A lysine on a loop of this bacterial MarR family transcriptional regulator is the landmark of the binding site: the starting nanobody meets it with aromatic rings, a serine and a glutamate. From that loop, the site runs across neighbouring strands onto helices.

Target sequence: MKNAKQSRCVIGIKGQTPDPDYPVDIWFDSLKSVANVLSKENQELLKVIAEQQPQSVTELAALTGRAVSNVSRTLKTLGKYSLVEMQSTKTMLRPTVIHQEFLVVVNNDK

Starting nanobody: AVQLQASGGGFVQPGGSLRLSCAASGFTLDDYLVGWFRQAPGKEREFVSYILDVVNVAYYEDSVKGRFTISRDNSKNTVYLQMNSLRAEDTATYYCAAQDDFYSLSDEDNYDYWGQGTQVTVSS

Computed backbone of the complex, before any changes:
């Protein structure tokens, strides 16, 4: 789709005071959970989706050299945090990336 | 034991409605792709619909699109198939099934867990 604009995803930590200049898109329970979900491996998967635009989960698995079951599990995790979307057909799911840039806001003011 | 149980079938007149339920026990449906299939007497089992709630995806076979709605109630570990505007050709035994991989979403061979069927009969 021409002119699709990918916005920066602002990530906040639950329990911290939000900054009105950085409205939070996604709340995580902890910085540890952010690190687990946006691991190097998961960021690489998001990059492959954005750059190579696979038409199915099976194609994404082939492009990354990973088992379909492994990729499926990762996509479920990323989907829970709204980091990927899926376009469905009768036989296949096509993943798309919502965000390519992330800003994690941590307010440790004690 | 891991089980799926389909229920909610019955007799209905053309144009009527039924809601089928697919309840899981022994495991949580949250991360599974859940599908409905149906088999009319003397015919092969055919795909009807699937839902994968964690990524907000639902799909419908063309013959049921606009009439059937698949949904999930997380608190009850149950998937529903709301069937409206029923027709005689919808008469079949309906089965629910689940898979945790995304190889082929409408191919019954990729579903690992199956429920017992529930009969839907649409006749005047």
């Amino acid at each position: 789709m021409k002119n699709a604009k990918q916005s920066r995803c602002v990530i906040g930590i639950k329990g911290q005071t939000p900054d009105p200049d950085y409205p939070v898109d996604i709340w995580f329970d902890s910085l540890k959970s952010v690190a687990n979900v946006l691991s190097k491996e998961n960021q690489e998967l998001l990059k492959v989706i954005a750059e190579q635009q696979p038409q199915s989960v099976t194609e994404l698995a082939a492009l990354t050299g990973r088992a379909v079951s492994n990729v499926s599990r990762t996509l479920k995790t990323l989907g829970k945090y709204s980091l990927v979307e899926m376009q469905s057909t009768k036989t296949m799911l096509r993943p798309t990336v919502i965000h390519q840039e992330f800003l994690v806001v941590v307010n440790n003011d004690k | 034991a891991v089980q799926l149980q389909a229920s909610g079938g019955g007799f209905v007149q053309p144009g009527g409605s039924l809601r089928l339920s697919c309840a899981a026990s022994g495991f949580t449906l949250d991360d599974y792709l859940v599908g409905w299939f149906r088999q009319a007497p003397g015919k092969e089992r055919e795909f009807v619909s699937y839902i994968l709630d964690v990524v907000n995806v639902a799909y419908y076979e063309d013959s049921v699109k606009g009439r059937f709605t698949i949904s999930r109630d997380n608190s009850k570990n149950t998937v529903y198939l709301q069937m409206n505007s029923l027709r005689a050709e919808d008469t079949a035994t309906y089965y629910c099934a689940a898979q945790d991989d995304f190889y082929s979403l409408s191919d019954e061979d990729n579903y690992d867990y199956w429920g017992q069927g529930t009969q839907v009969t649409v006749s005047s």

All structures and outcomes here are computed, and none has been checked by experiment. Numbering is sequential along each chain and follows no antibody scheme. Mutations are always in the binder, and each trial is compared with the working design, the best so far, which changes only when a variant outranks it.

## Asparagine at 102

What does F102N do to CDR3, where Phe102 rests against target Val57, Ser72, Lys76 and Leu93? The variant ranks far lower. No reliable pose emerges, but a small polar amide is probably a poor match for this largely nonpolar pocket.

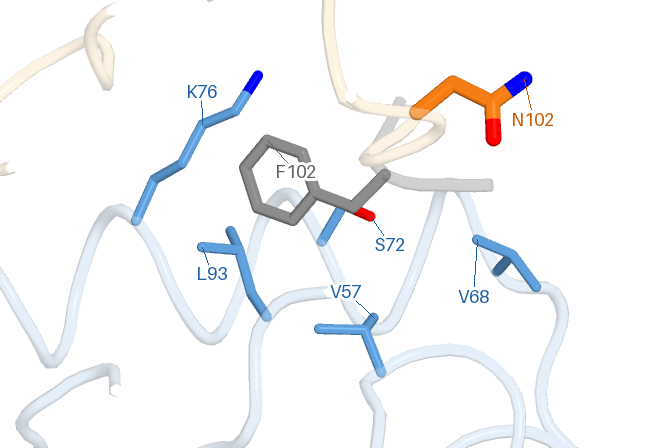
F102N is overlaid on the earlier pose, with the old side chain gray, the new one orange, and target Val57, Val68, Ser72, Lys76 and Leu93 blue. Here and below, any dashes link polar atoms that lie close in one sampled model; the text goes by what most predictions agree on, which may be fewer bonds.

## Leucine at 102

How does F102L fare in the same pocket? It is predicted to bind better and joins the working design. Leu102 keeps the ring's partners and the backbone hydrogen bond to target Ser72, though binder Val57 leaves target Leu93. Leucine may fit more comfortably while staying hydrophobic.

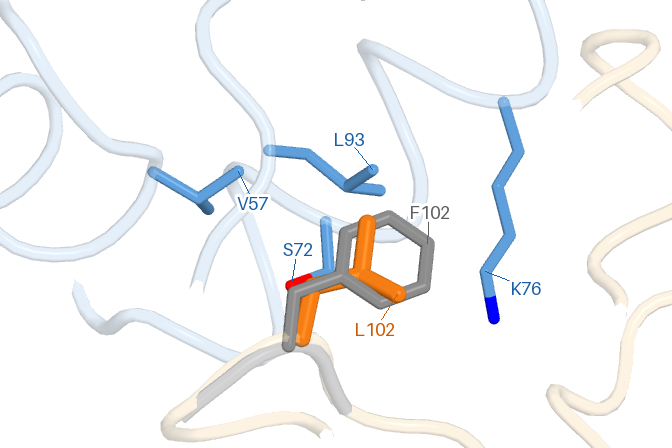
F102L is shown with target Val57, Ser72, Lys76 and Leu93.

## Positions 52 and 59

What follows from L52W+Y59N in CDR2, where Leu52 grazes target Lys76 and Leu93, and Tyr59 lies along target Ser88, Thr89 and Lys90? The pair underperforms in silico. Trp52 reaches target Lys76, Met86 and Leu93, and Asn59 hydrogen-bonds to target Ser88. Binder Leu102 loses target Lys76, perhaps through crowding, but either mutation could be responsible.

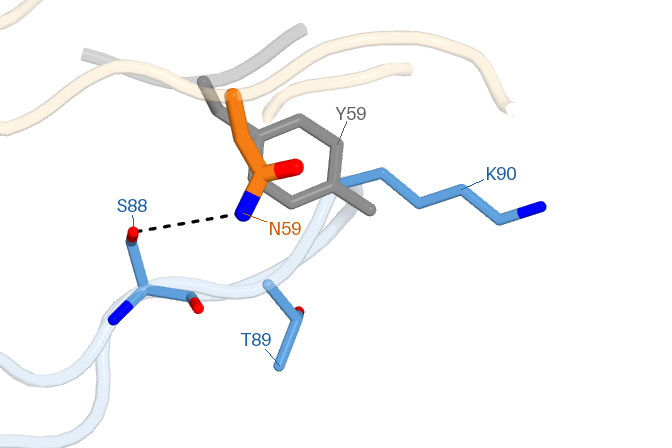
Y59N appears beside target Ser88, Thr89 and Lys90.

## Positions 59 and 101

What about Y59P+D101F, replacing that tyrosine and a CDR3 aspartate that touches target Ser69? Predicted binding is far worse, with no dependable pose to inspect. Proline may distort the binder's strand, although its effect cannot be separated from the phenylalanine's.

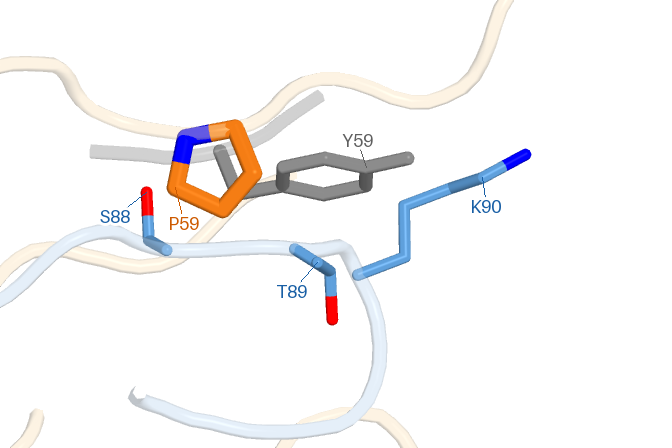
Y59P is drawn with target Ser88, Thr89 and Lys90.

## Arginine at 56

Does N56R matter, given that Asn56 in CDR2 has no lasting target contact? It is expected to help and is carried forward. Arg56 hydrogen-bonds to target Ser82, suggesting that the longer side chain spans a gap asparagine cannot.

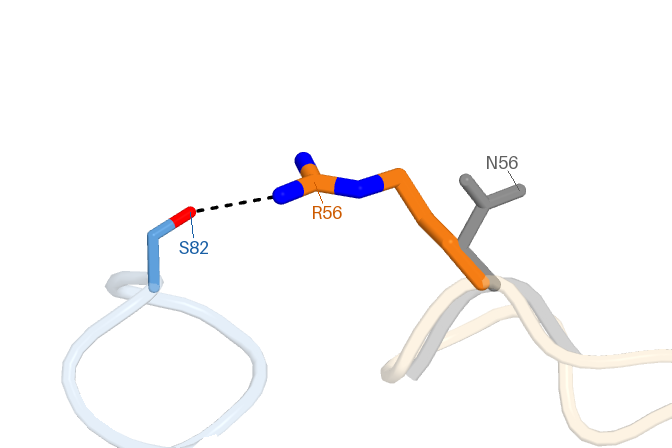
N56R is shown with target Ser82.

## Positions 59 and 105

How does Y59W+L105R compare, when Tyr59 covers target Thr89 and Lys90, and Leu105 in CDR3 lies against target Thr91, Met92 and Leu93? It ranks far lower. Trp59 keeps the same partners, but Arg105 loses target Met92, and binder Ser106 loses its hydrogen bond to the target's Lys90 backbone. Charge on a nonpolar patch or extra bulk beside the loop could be the cause.

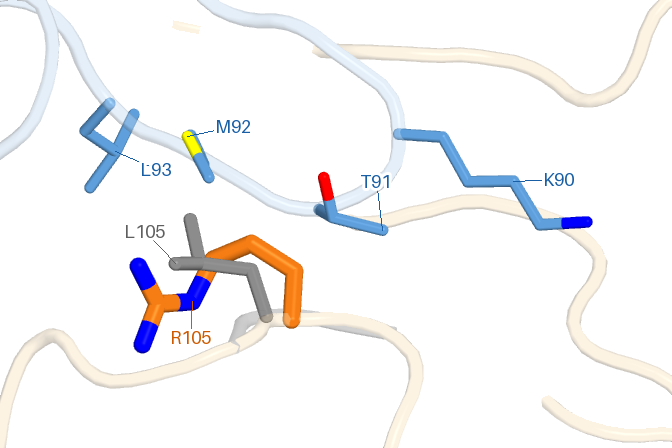
L105R appears with target Lys90 through Leu93.

## Positions 31 and 106

Asp31 in CDR1 forms a salt bridge with target Lys80, and Ser106 hydrogen-bonds to the target's Lys90 backbone, so what does D31E+S106Y do? It is expected to hurt. Glu31 preserves the bridge, while Tyr106 touches target Lys90 and Thr91 without the hydrogen bond, and binder Phe47 loses target Lys90. The bulky ring may disturb packing around the loop, though it is not tested alone.

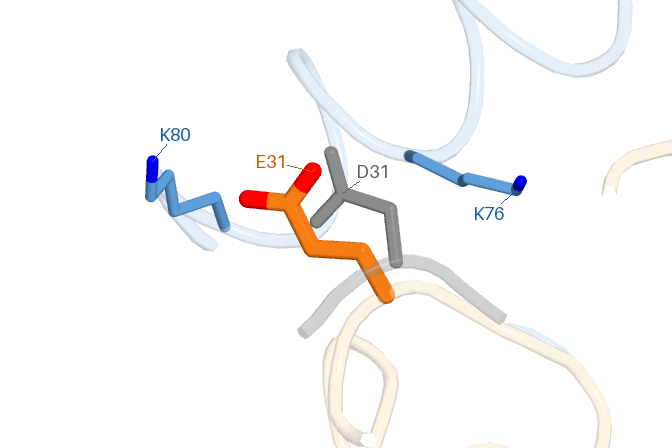
D31E is drawn beside target Lys76 and Lys80.

## Positions 31 and 105

What if D31Q+L105D alters both the partner of target Lys80 and the leucine on target Thr91 through Leu93? The variant is predicted to bind worse. Neutral Gln31 gives up the salt bridge, and Asp105 trades its contacts with target Thr91 for hydrogen bonds to the backbone of target Met92 and Leu93. Either loss may contribute.

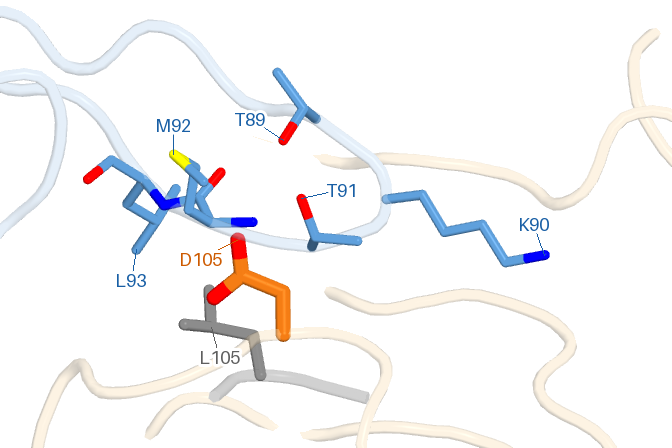
L105D is shown along target Thr89 through Leu93.

## Isoleucine at 58

What comes of A58I, where Ala58 only brushes target Ser88? The ranking is essentially unchanged, so alanine stays. Ile58 is just as peripheral, probably pointing away from the interface.

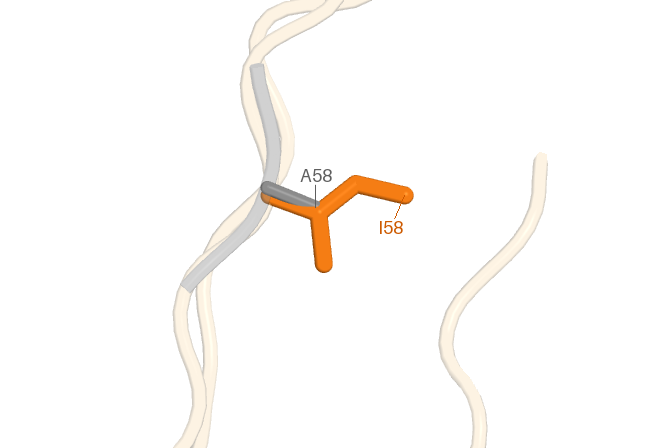
A58I is shown with no target residue near enough to draw.

## Glutamate at 105

How does L105E do in place of the leucine on target Thr91, Met92 and Leu93? It underperforms in silico. Like aspartate, Glu105 hydrogen-bonds to the backbone of target Met92 and Leu93 but loses the backbone pairing with target Thr91. The new polar bonds apparently cannot replace leucine's fit.

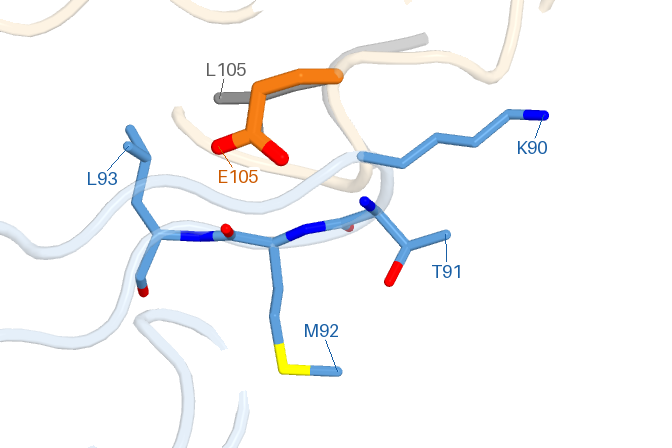
L105E appears beside target Lys90 through Leu93.

## Positions 50 and 101

Tyr50 touches target Ser88 and hydrogen-bonds to the target's Thr89 backbone, while Asp101 meets target Ser69, so where does Y50H+D101Q land? It ranks lower. His50 bonds to target Ser88 instead, and Gln101 adds a bond to the target's Ser69 backbone. Histidine may be too short to reach target Thr89, but neither mutation is isolated.

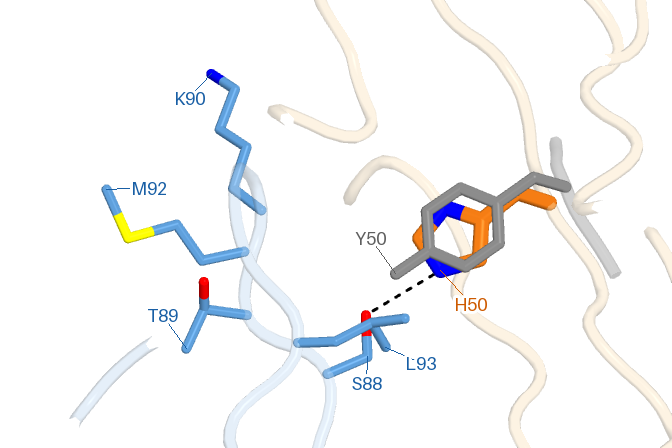
Y50H is drawn with target Ser88, Thr89, Lys90, Met92 and Leu93.

## Positions 55 and 103

What happens with V55L+Y103K, where Val55 contacts target Gly79 and Met86, and Tyr103 contacts target Thr58 and Val68? The pair outperforms the working design in silico, and both are kept. Leu55 lies against target Lys76 and Met86, Lys103 retains target Val68, and binder Val57 gains target Ser88 and Leu93. Closer CDR2 packing is a plausible reason, though the credit cannot be divided.

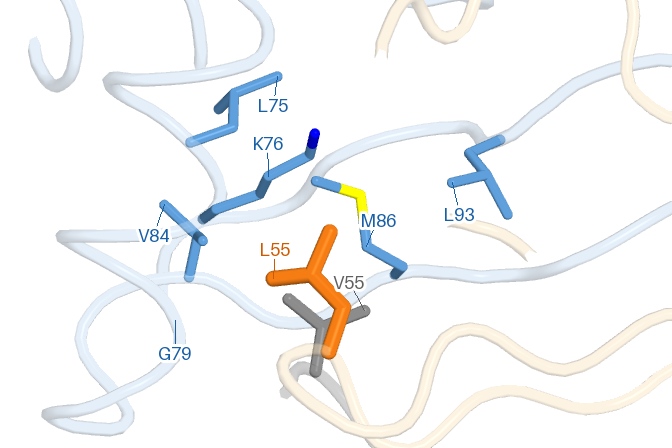
V55L is shown among target Leu75, Lys76, Gly79, Val84, Met86 and Leu93.

## Leucine at 59

What does Y59L do to the contact with target Thr89 and Lys90? Predicted binding is much worse. Leu59 still touches both and adds target Ser88, but binder Glu61 loses its salt bridge to target Lys90, and binder Leu102 its bond to target Ser72. The tyrosine may hold the lysine in position for that bridge.

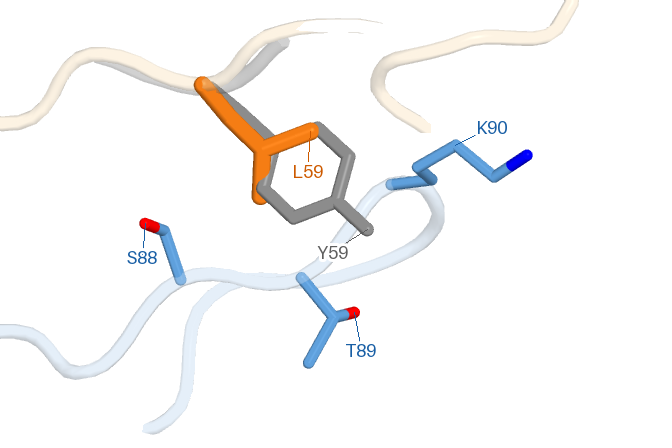
Y59L appears with target Ser88, Thr89 and Lys90.

## Tyrosine at 55

How does L55Y fare where leucine meets target Lys76 and Met86? It is expected to hurt. Tyr55 spreads over target Leu75, Gly79 and Val84 through Met86, bonding to the Leu75 backbone. However, binder Arg56 loses its hydrogen bond, by now to the target's Gly79 backbone, and binder Val57 loses target Leu93. The ring seems to gain contacts at its neighbours' expense.

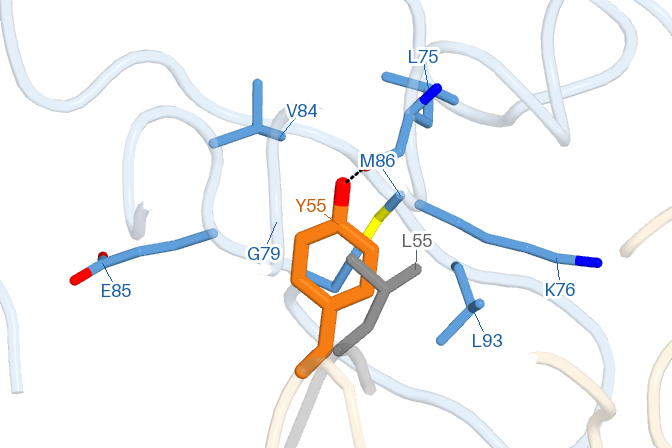
L55Y is drawn with target residues including Leu75, Gly79, Val84, Glu85 and Met86.

## Isoleucine at 105

What changes when L105I sets an isomer against target Thr91, Met92 and Leu93? The design ranks lower. Ile105 keeps those contacts, but hydrogen bonds from binder Ser106 to target Lys90 and from binder Leu102 to target Ser72 disappear, the latter passing to binder Asp101. Branching nearer the backbone may shift CDR3.

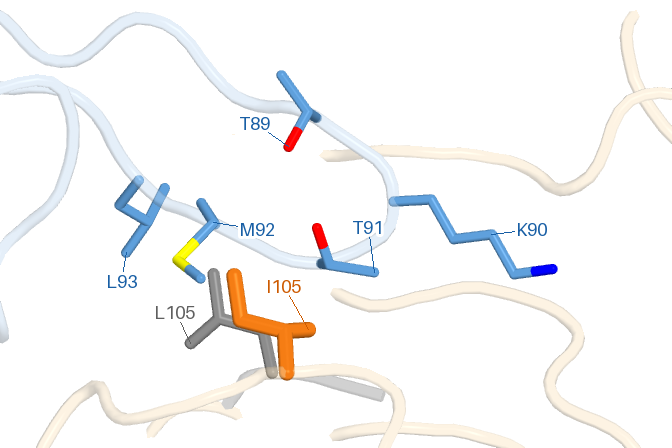
L105I is shown along target Thr89 through Leu93.

## Positions 57 and 103

Binder Val57 sits on target Met86, Ser88 and Leu93, and Lys103 on target Val68, so what results from V57I+K103D? The combination underperforms in silico. Ile57 keeps only target Leu93, while Asp103 exchanges target Val68 for a hydrogen bond to target Thr58. Lost packing at either position could explain it.

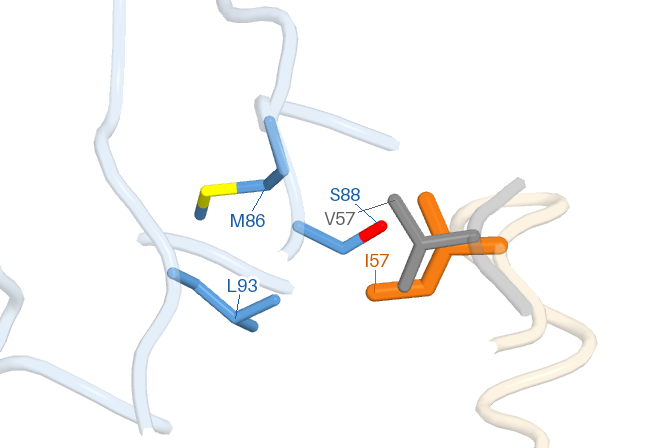
V57I appears beside target Met86, Ser88 and Leu93.

## Isoleucine at 102

How does L102I suit the pocket of target Val57, Ser72, Lys76 and Leu93? It is predicted to bind far worse. Ile102 makes the same contacts, while binder Lys103 slips off target Val68. Side-chain shape may matter, but the contacts do not explain so large a drop.

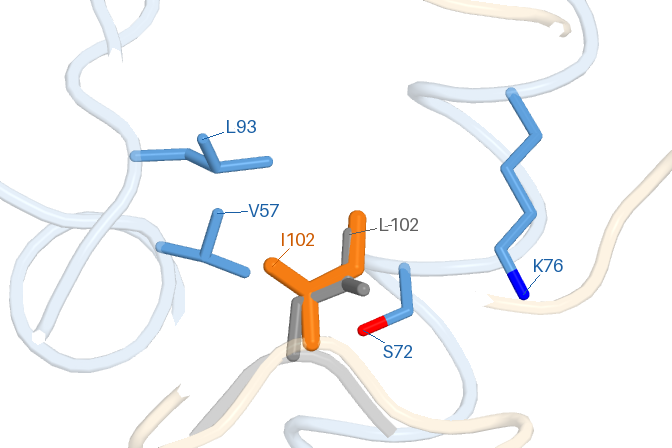
L102I is drawn with target Val57, Ser72, Lys76 and Leu93.

## Positions 56 and 105

What of R56G+L105I, changing the arginine bonded to target Gly79 and the leucine on target Thr91 through Leu93? Together they rank lower. Gly56 has no stable contact, and binder Ser106 again loses its bond to target Lys90. Since L105I already underperforms alone, glycine's share is unclear.

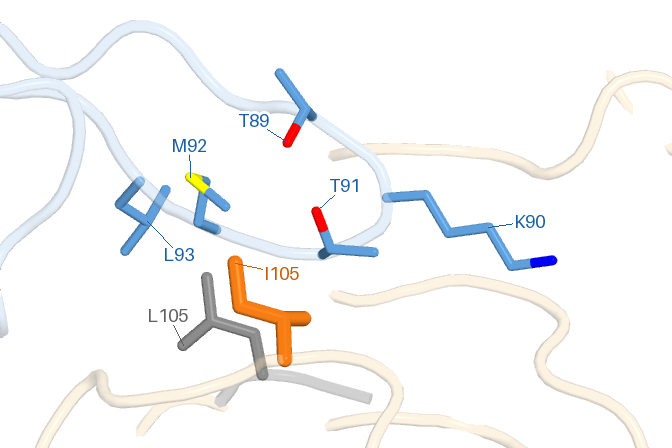
L105I appears with target Thr89 through Leu93.

## Tyrosine at 104

What is the effect of S104Y, where serine just skims target Thr91? Predicted binding is about the same, and serine stays. Tyr104 hardly reaches the target either, so it probably faces solvent.

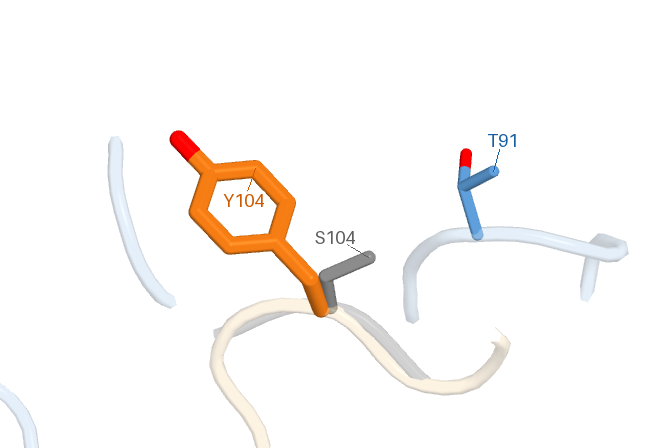
S104Y is shown near target Thr91.

## What the target wants

The best design carries V55L+N56R+F102L+Y103K and ranks far higher than the start, with a moderately confident predicted interface.

Final sequence: AVQLQASGGGFVQPGGSLRLSCAASGFTLDDYLVGWFRQAPGKEREFVSYILDVLRVAYYEDSVKGRFTISRDNSKNTVYLQMNSLRAEDTATYYCAAQDDLKSLSDEDNYDYWGQGTQVTVSS

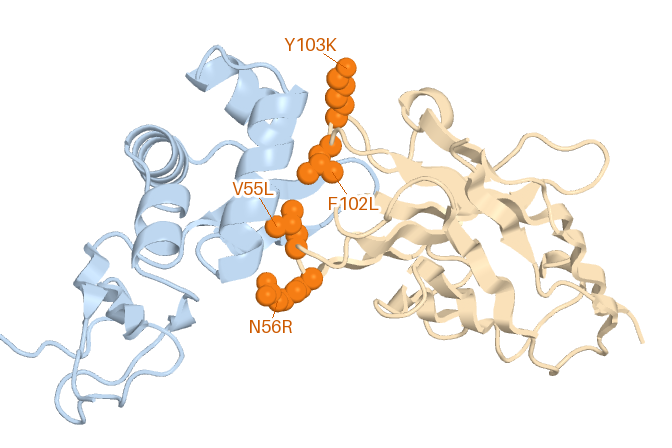
The final complex shows the target in pale blue and the binder in pale orange, with side chains that differ from the start as orange spheres.

In CDR3, the predictions favor leucine at 102, in the pocket of target Val57, Ser72, Lys76 and Leu93, and at 105, along target Thr91 through Leu93. Around the target's Lys90 loop they favor keeping binder Tyr59 and its neighbours Phe47, Tyr50, Glu61 and Ser106. Medium-sized aliphatic residues at binder 55 and 57 cover target Met86, a long hydrogen-bond donor at 56 reaches target Gly79, and an acid at 31 pairs with target Lys80, although several of these preferences rest on paired mutations.

The predictions disfavor isoleucine at binder 102 or 105, asparagine at 102, charge at 105, a bulky ring at 55 and replacement of Tyr59. The larger side chains tried at 58 and 104 make little difference, and a new hydrogen bond is not expected to help when it costs established contacts nearby.